Editing a minibinder against dCTP deaminase

The surface of dCTP deaminase covered by this binder combines an exposed strand edge ending in acidic residues, a patch of valine and isoleucine side chains, and neighbouring loops rich in proline. A script edited the 65-residue minibinder, always working from the best design so far, the running best. All structures and binding effects here were computed, and none was measured in an experiment.

Target sequence: MSIKSDKWIRRMSEEFGMIDPFEPNQIKEADGKRIISYGTSSYGYDIRCANEFKIFTNINSTIVDPKNFDPKNFVTVEDDCCIIPPNSFALARTVEYFRIPRNVLTVCLGKSTYARCGIIVNVTPFEPEWEGYVTLEFSNTTPLPAKIYAGEGVAQVLFFESDEICETSYKDRNGKYMGQTGVTLPKA

Starting binder sequence: GTKEYTFKNMTAEEVYKLYQDTYPEIEHEELGARDGVLLFKAGNKYFFIASPDGNDTIAYRMRLK

Modelled complex:
């Protein structure tokens, strides 16, 4: 099993649509202003956050139950910066649509820019043959409001090619998040 | 875009009242209050008001979808 480089990431994205839209370079500024970087790196890809956010408000519930989650606990906003309340969280999706080959394992890590501010970026795993936008989960662990910048880098994806193809993929299991086009709430 | 406004020497509750008094014809729907934070909707906007130190208040305005 080997980690794939920028050459492989570019080829798979440009020829087979693995990442769409695809940025073949590392982008560190826009309109003369510094941004949280995104795009292709030596051995990974920095993914972006779209501009739709579901912000947890905890108004309609006394307990968070993953088996009985109330969608009324979210407020949906669409803007260039999401403000997460103290000790709260928000959901978003990637700008990029993904098509993961059957012989590829992905590993995704939140960018340190957010982590060093007490903002945990968790990315729902996208397994072999995953197709869709990917859900992003931002946890504000601080007693202060937290900013999430839409259209900028949030996490890095690493791609590992397996020595042998899996017998059963996410697609074969009819995965519950397959082909999602928006921010998806928890499913049991 | 997301907007940020600073209100010196005002609490979150005072800032919320100021918004209500300034725009009385708009329905303000309070979504909750906790730990120096107040959340509300007004028109097509979502407001997040925080007074972390109890002295000054910051209001963030985002567009509702």
């Amino acid at each position: 099993m080997s980690i794939k480089s920028d050459k492989w990431i570019r080829r798979m994205s440009e020829e087979f649509g693995m990442i769409d839209p695809f940025e073949p370079n590392q982008i560190k500024e826009a309109d003369g202003k510094r941004i949280i970087s995104y795009g292709t790196s030596s051995y990974g890809y920095d993914i972006r956050c779209a501009n739709e956010f579901k912000i947890f408000t905890n108004i309609n519930s006394t307990i968070v139950d993953p088996k009985n989650f109330d969608p009324k606990n979210f407020v949906t906003v669409e803007d260039d910066c999401c403000i997460i309340p103290p000790n709260s969280f928000a959901l978003a999706r990637t700008v990029e649509y993904f098509r993961i080959p059957r012989n590829v394992l992905t590993v995704c890590l939140g960018k340190s820019t957010y982590a060093r501010c007490g903002i945990i970026v968790n990315v729902t795993p996208f397994e072999p043959e995953w197709e869709g936008y990917v859900t992003l989960e931002f946890s504000n662990t601080t007693p202060l409001p937290a900013k999430i910048y839409a259209g900028e880098g949030v996490a890095q994806v690493l791609f590992f090619e397996s020595d042998e193809i899996c017998e059963t993929s996410y697609k074969d299991r009819n995965g519950k998040y397959m082909g999602q086009t928006g921010v998806t709430l928890p499913k049991a | 875009g997301t907007k940020e406004y600073t209100f010196k020497n005002m609490t979150a509750e005072e800032v919320y009242k100021l918004y209500q008094d300034t725009y009385p014809e708009i329905e303000h729907e309070e979504l909750g209050a906790r730990d120096g934070v107040l959340l509300f909707k007004a028109g097509n906007k979502y407001f997040f008001i925080a007074s972390p130190d109890g002295n000054d208040t910051i209001a963030y305005r985002m567009r509702l979808k």

Design 1. The edit Tyr60Leu replaced a ring on the binder's fifth strand that rested against the target's Ile83. For this variant, predicted affinity declined sharply. No reliable bound arrangement emerged, so there were no new contacts to inspect. Leucine may have been too short to cover the surface that tyrosine reached.

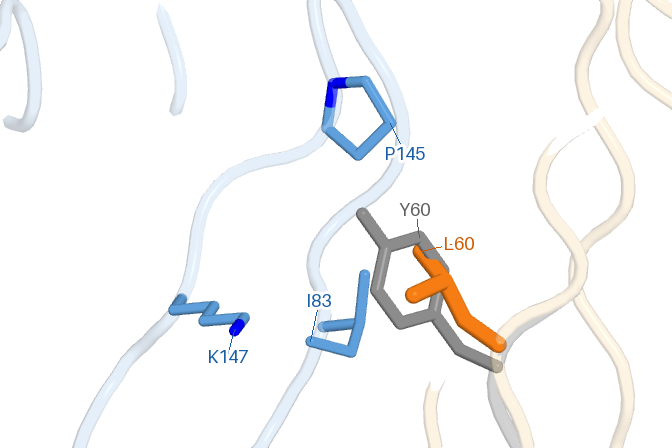
Tyr60Leu, with the old side chain in gray, the new one in orange, and the target's Ile83, Pro145 and Lys147 in blue. Here and below, any dashes link polar atoms that lie close in one sampled model; the discussion ignores those that don't recur across predictions.

Design 2. Gly32Lys changed a second-strand residue that grazed the target's Ile59, while Lys65Tyr changed the binder's last residue, which formed a salt bridge with target Glu52 and touched Thr76 and Glu78. In a word, the prediction was worse. The binder could not be placed with confidence. Losing the charge pair was a plausible cause, but either edit could have been responsible.

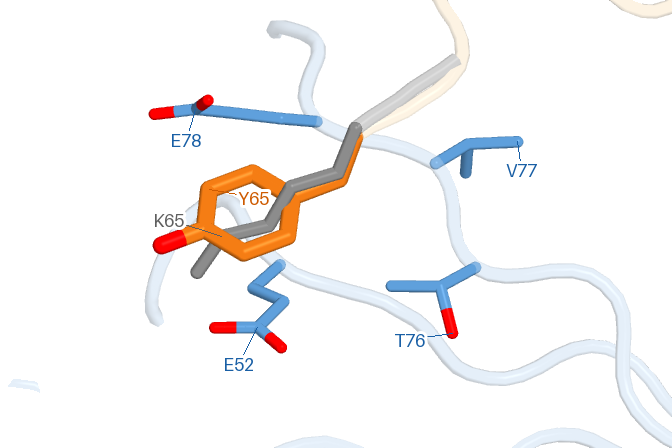
Lys65Tyr beside the target's Glu52, Thr76, Val77 and Glu78.

Design 3. Arg63Asn altered a fifth-strand residue whose backbone hydrogen-bonded to the target's Glu78 and Asp79, and whose charge paired with Glu78. Per the model, the edit probably left affinity about the same, and it was not kept. Asparagine preserved the backbone bonds and traded the salt bridge for a hydrogen bond to Asp79, suggesting that the charge was dispensable.

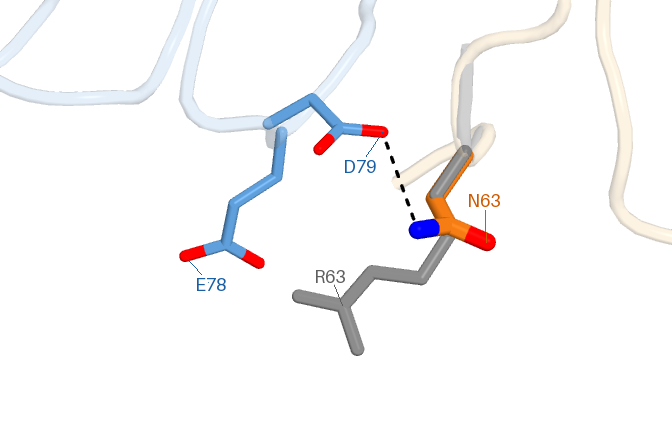
Arg63Asn beside the target's Glu78 and Asp79.

Design 4. Met62Ile replaced a fifth-strand side chain nestled among the target's Ile55, Val77, Cys82 and Ile83. The variant showed far poorer predicted binding, with no dependable model of the complex. Both residues are hydrophobic, but isoleucine branches close to the backbone and perhaps could not fit where flexible methionine did.

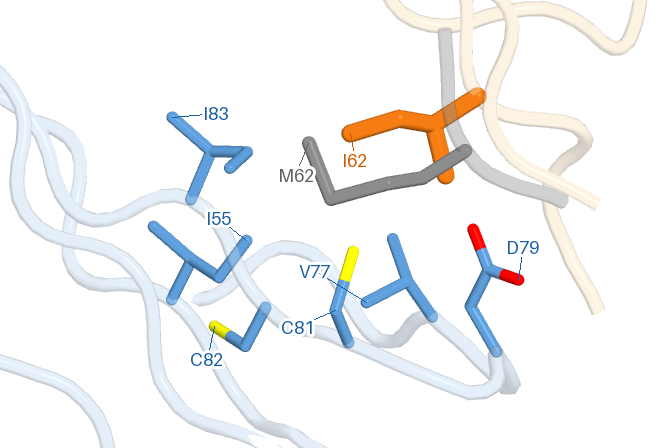
Met62Ile among the target's Ile55, Val77, Cys82 and Ile83.

Design 5. Phe48Gln removed a fourth-strand ring lying against the target's Ile83, Pro85, Pro86 and Pro145, and Met62Gln replaced the methionine on the hydrophobic patch. Once both were introduced, the modelled interaction strengthened, making this the running best. Gln48 hydrogen-bonded to the target backbone at Ile83 and still touched Pro85 and Pro145. Gln62 bonded to the backbone of target Cys81 and lay against Val77 and Asp79. Satisfying exposed backbone groups may have outweighed the lost hydrophobic contact, though neither edit was tested alone.

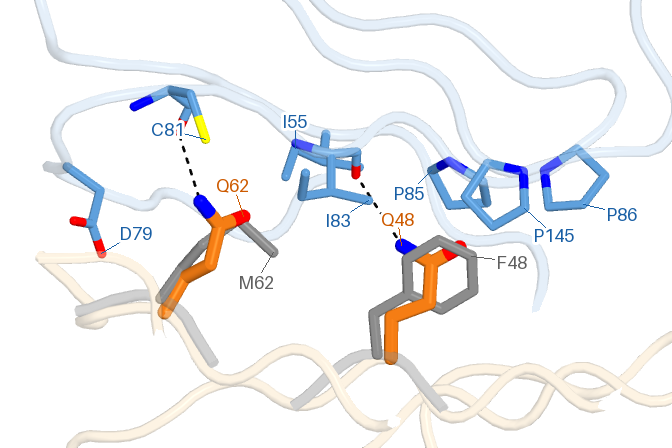
Phe48Gln and Met62Gln with the target's Asp79, Cys81, Ile83, Pro85 and Pro145.

Design 6. Thr2Val changed a loop residue hydrogen-bonded to the target's Asp79 and Asp80, while Gln48Phe reverted the glutamine bonded to target Ile83. The binder's predicted hold was weaker. Valine kept its backbone bonds but had no hydroxyl to offer the aspartates, and phenylalanine regained its old packing at the cost of the Ile83 bond. Either polar loss could have mattered.

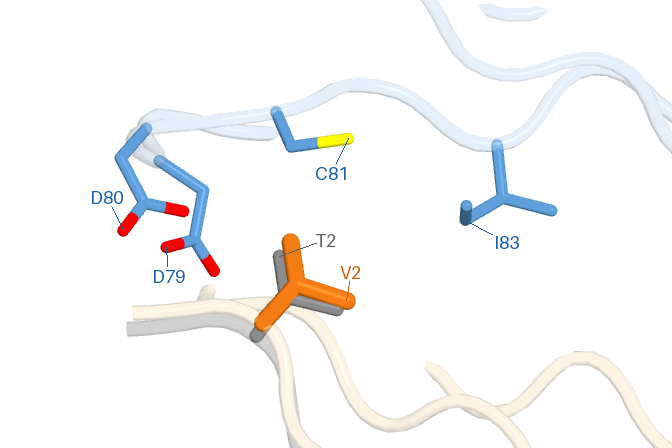
Thr2Val near the target's Asp79, Asp80 and Cys81.

Design 7. Lys65Asn shortened the binder's terminal residue, which touched the target's Glu52 and paired backbones with Thr76. For this variant, computed affinity declined. Asparagine kept the Thr76 pairing but no longer reached Glu52, and the binder's Thr2 and Arg63 lost backbone bonds to the acidic loop. A long, positive side chain probably suited this acidic neighbourhood better.

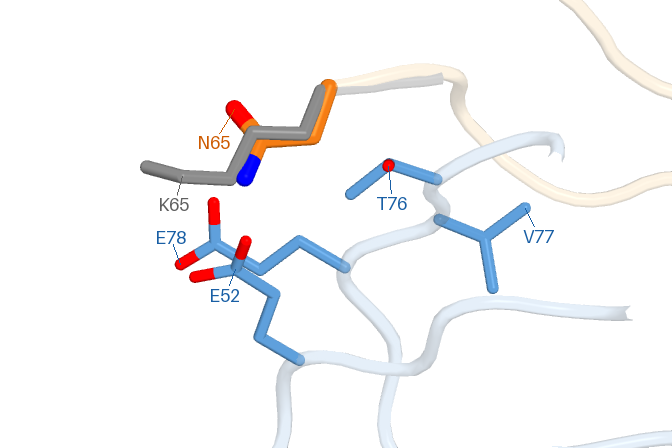
Lys65Asn beside the target's Glu52, Thr76, Val77 and Glu78.

Design 8. Thr2Asn put a different polar group in place of the threonine bonded to the target's Asp79 and Asp80. The one-word summary of the prediction was worse. Asparagine lost the side-chain bond to Asp79 and the backbone bond to Asp80. Together with the valine variant, this hinted that the acidic loop favored both threonine's shape and its hydroxyl.

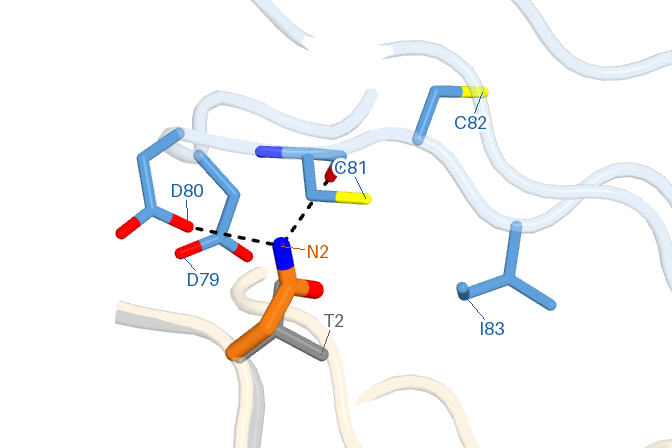
Thr2Asn near the target's Asp79, Asp80 and Cys81.

Design 9. Tyr60Asn replaced the ring now touching the target's Ile83 and Pro145, and Arg63Gln changed the residue whose backbone bonded to target Glu78 and Asp79. Per the model, the pair probably lowered affinity. Gln63 retained those bonds, whereas Asn60 made no lasting contact. The missing ring seemed the likelier cause, given the earlier result with leucine.

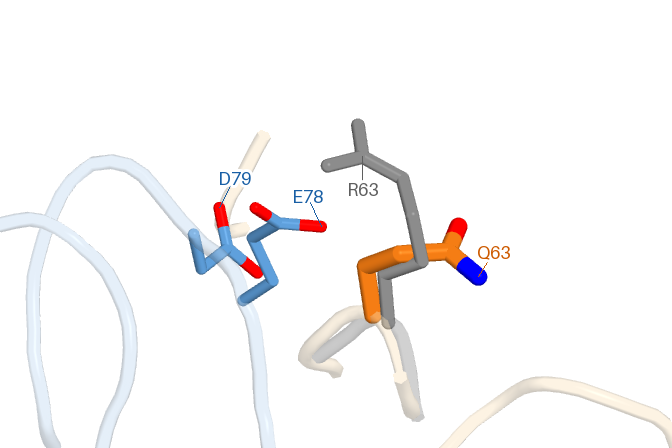
Arg63Gln beside the target's Glu78 and Asp79.

Design 10. Ala50Trp enlarged a fourth-strand residue that only brushed the target's Pro145. The variant showed better predicted binding and became the running best. Tryptophan spread across the target's Pro86, Leu144 and Pro145. Aromatic rings stack well against prolines, and this one probably buried nonpolar surface beyond alanine's reach.

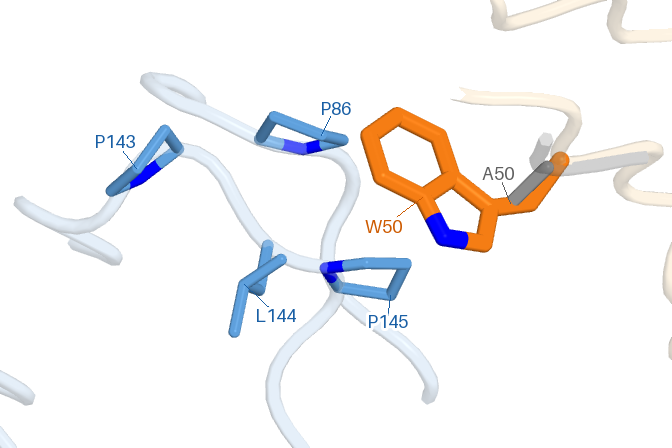
Ala50Trp with the target's Pro86, Pro143, Leu144 and Pro145.

Design 11. Val37Tyr changed a third-strand residue touching the target's Pro86, and Lys45Arg changed a fourth-strand residue with no stable target contact. With both introduced, the modelled interaction persisted largely unaltered, and neither was kept. Tyrosine added contact with target Pro85 and Pro145, while Arg45 stayed uninvolved. The binder's Leu31 lost its contacts with target Ile59 and Val75, possibly cancelling any gain.

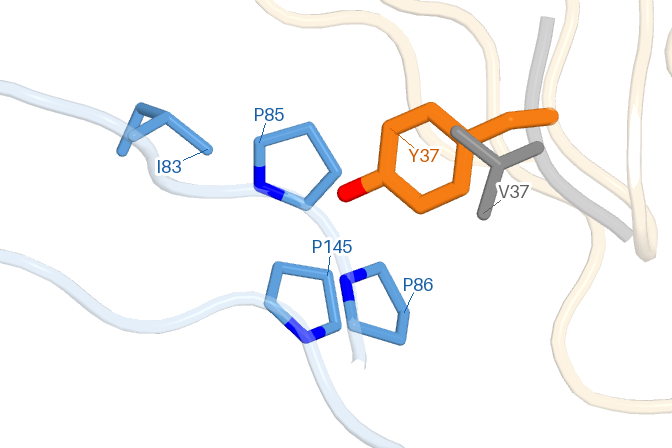
Val37Tyr near the target's Pro85, Pro86 and Pro145.

Design 12. Leu31Glu placed a charge on the second strand, where leucine leaned on the target's Thr57 and Val75 and paired backbones with Ile59. In this variant, the binder's computed hold was weaker. Glutamate gave up those contacts and merely skimmed Ile59. A carboxylate is costly to remove from water, which likely made it a poor match for this uncharged spot.

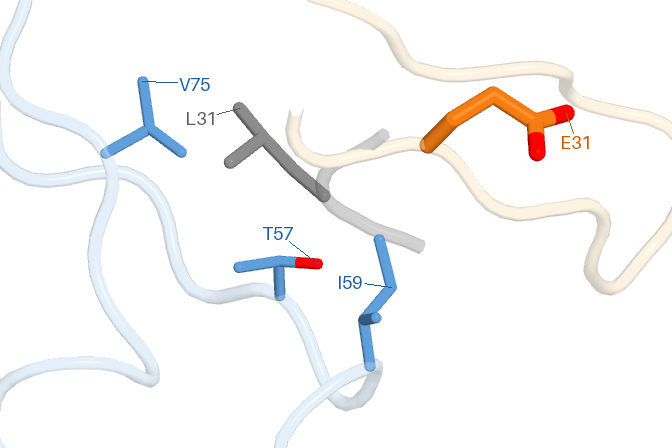
Leu31Glu near the target's Thr57, Ile59 and Val75.

Design 13. Arg61Tyr and Arg63Val both altered the fifth strand, where Arg61 scarcely reached the target's Asp79 and the Arg63 backbone bonded to Glu78 and Asp79. Predicted affinity for this variant declined steeply. Tyr61 found no steady partner, Val63 lost the backbone bonds, and the binder's Thr2 let go of target Asp80. Asparagine and glutamine at position 63 had preserved the strand pairing, so its loss may explain the drop, although the two edits were not separated.

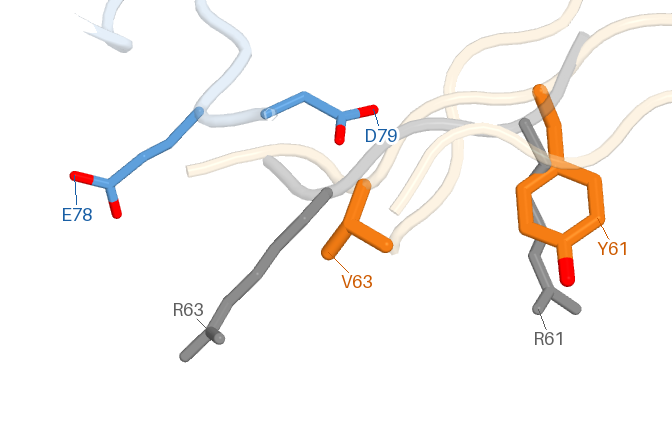
Arg61Tyr and Arg63Val beside the target's Glu78 and Asp79.

Design 14. Gly32Met added a side chain on the second strand, where glycine made only glancing contact with the target's Asn58. Summed up in a word, the prediction was better, and this became the running best. Methionine settled against target Phe56, Thr57, Asn58 and Pro85, probably filling vacant space with a flexible nonpolar chain. The lysine tried here earlier was long too, but it carried a charge and came with another edit.

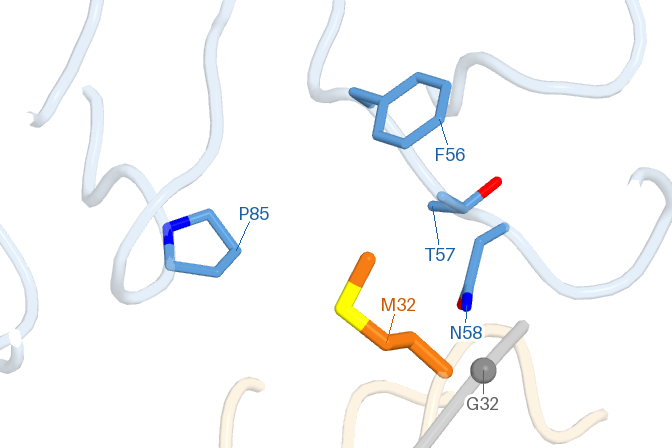
Gly32Met with the target's Phe56, Thr57, Asn58 and Pro85.

Design 15. Arg61His changed the residue at the fringe of the target's Asp79, and Gln62Lys replaced the glutamine that touched target Val77 and Asp79 and bonded to Cys81. Per the model, these edits probably lowered affinity by a wide margin. His61 made no lasting contact. Lys62 left Val77 and Cys81 for the backbone of Glu78, and the binder's Thr2 lost target Asp80. Added positive charge near the acidic loop apparently could not replace a specific fit, though His61 may have contributed to the drop.

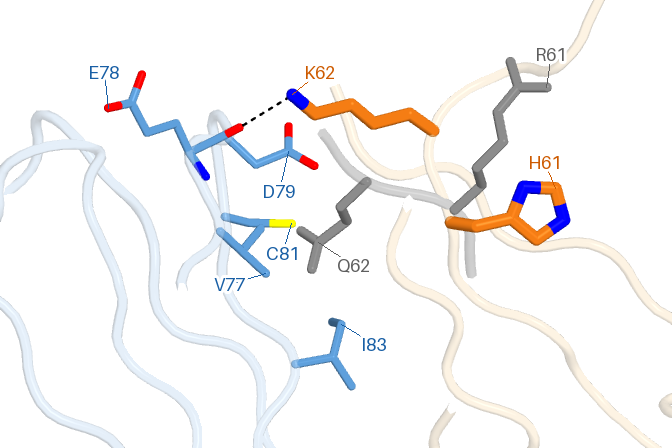
Arg61His and Gln62Lys near the target's Val77, Glu78, Asp79 and Cys81.

Design 16. Leu64Ala trimmed a tail residue that lightly brushed the target's Val75 and Thr76, and Lys65Arg replaced the lysine touching target Glu52, Thr76 and Glu78. The variant showed essentially unchanged predicted binding and was set aside. Ala64 remained peripheral, while arginine kept the Thr76 pairing and Glu78 contact without the Glu52 salt bridge. That particular bridge therefore seemed optional.

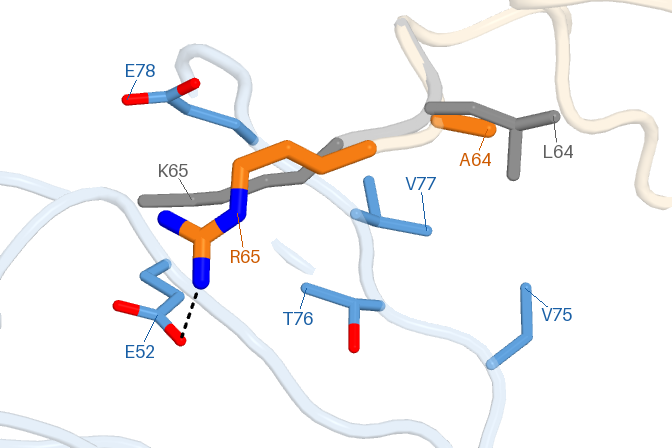
Leu64Ala and Lys65Arg near the target's Glu52, Val75, Thr76 and Glu78.

Design 17. Ile58Thr changed a fifth-strand residue that had no consistent contact with the target. Once it was introduced, the modelled interaction weakened. Threonine also stayed clear of the target, although the binder's Gly1 lost a backbone bond to target Asp79. Contacts at position 58 did not explain the result, but an effect on the binder's own fold was possible.

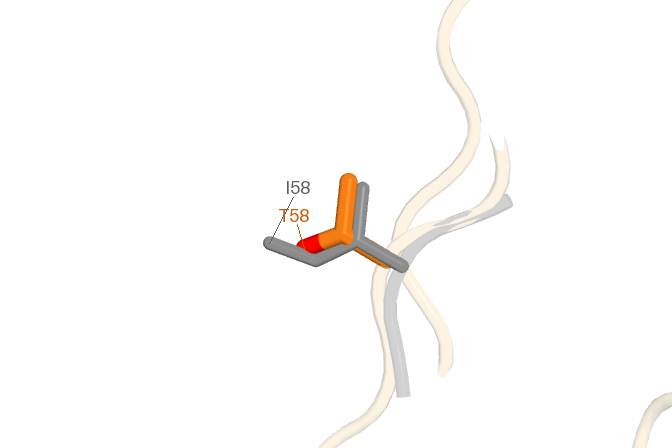
Ile58Thr, with no target residue close enough to be drawn.

The best design overall was design 14, which carried Gly32Met, Phe48Gln, Ala50Trp and Met62Gln. Its predicted binding was far better than that of the starting binder, and its interface was modelled with confidence.

Final binder sequence: GTKEYTFKNMTAEEVYKLYQDTYPEIEHEELMARDGVLLFKAGNKYFQIWSPDGNDTIAYRQRLK

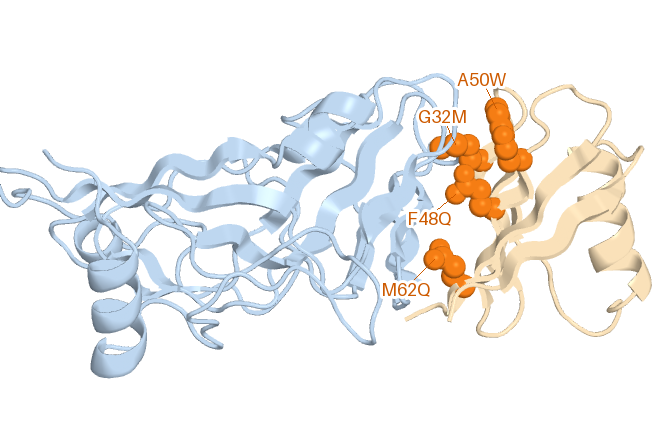
The final complex, with the target in pale blue, the binder in pale orange, and side chains that differ from the start as orange spheres.

The predictions favor a binder that pairs its backbone with the target's Thr76 and Glu78, here through positions 65 and 63. Position 63 tolerated asparagine, while 65 did best with a long, positive side chain. Nearby, they favor neutral hydrogen-bonding residues: threonine at 2 for the target's acidic loop, and glutamines at 48 and 62, supported as a pair, for the target backbone at Ile83 and Cys81.

Around those bonds, the predictions favor nonpolar cover: leucine at 31 over the target's Thr57 and Val75, methionine at 32 against Phe56 and Pro85, tryptophan at 50 across Pro86, Leu144 and Pro145, and tyrosine at 60 on Ile83. They argue against shrinking the binder's Tyr60, placing an acid at 31, using isoleucine at 62 or swapping Ile58 for threonine. Lysine at 62 and valine at 63 are also suspect, though each was tried only alongside an edit to the binder's Arg61.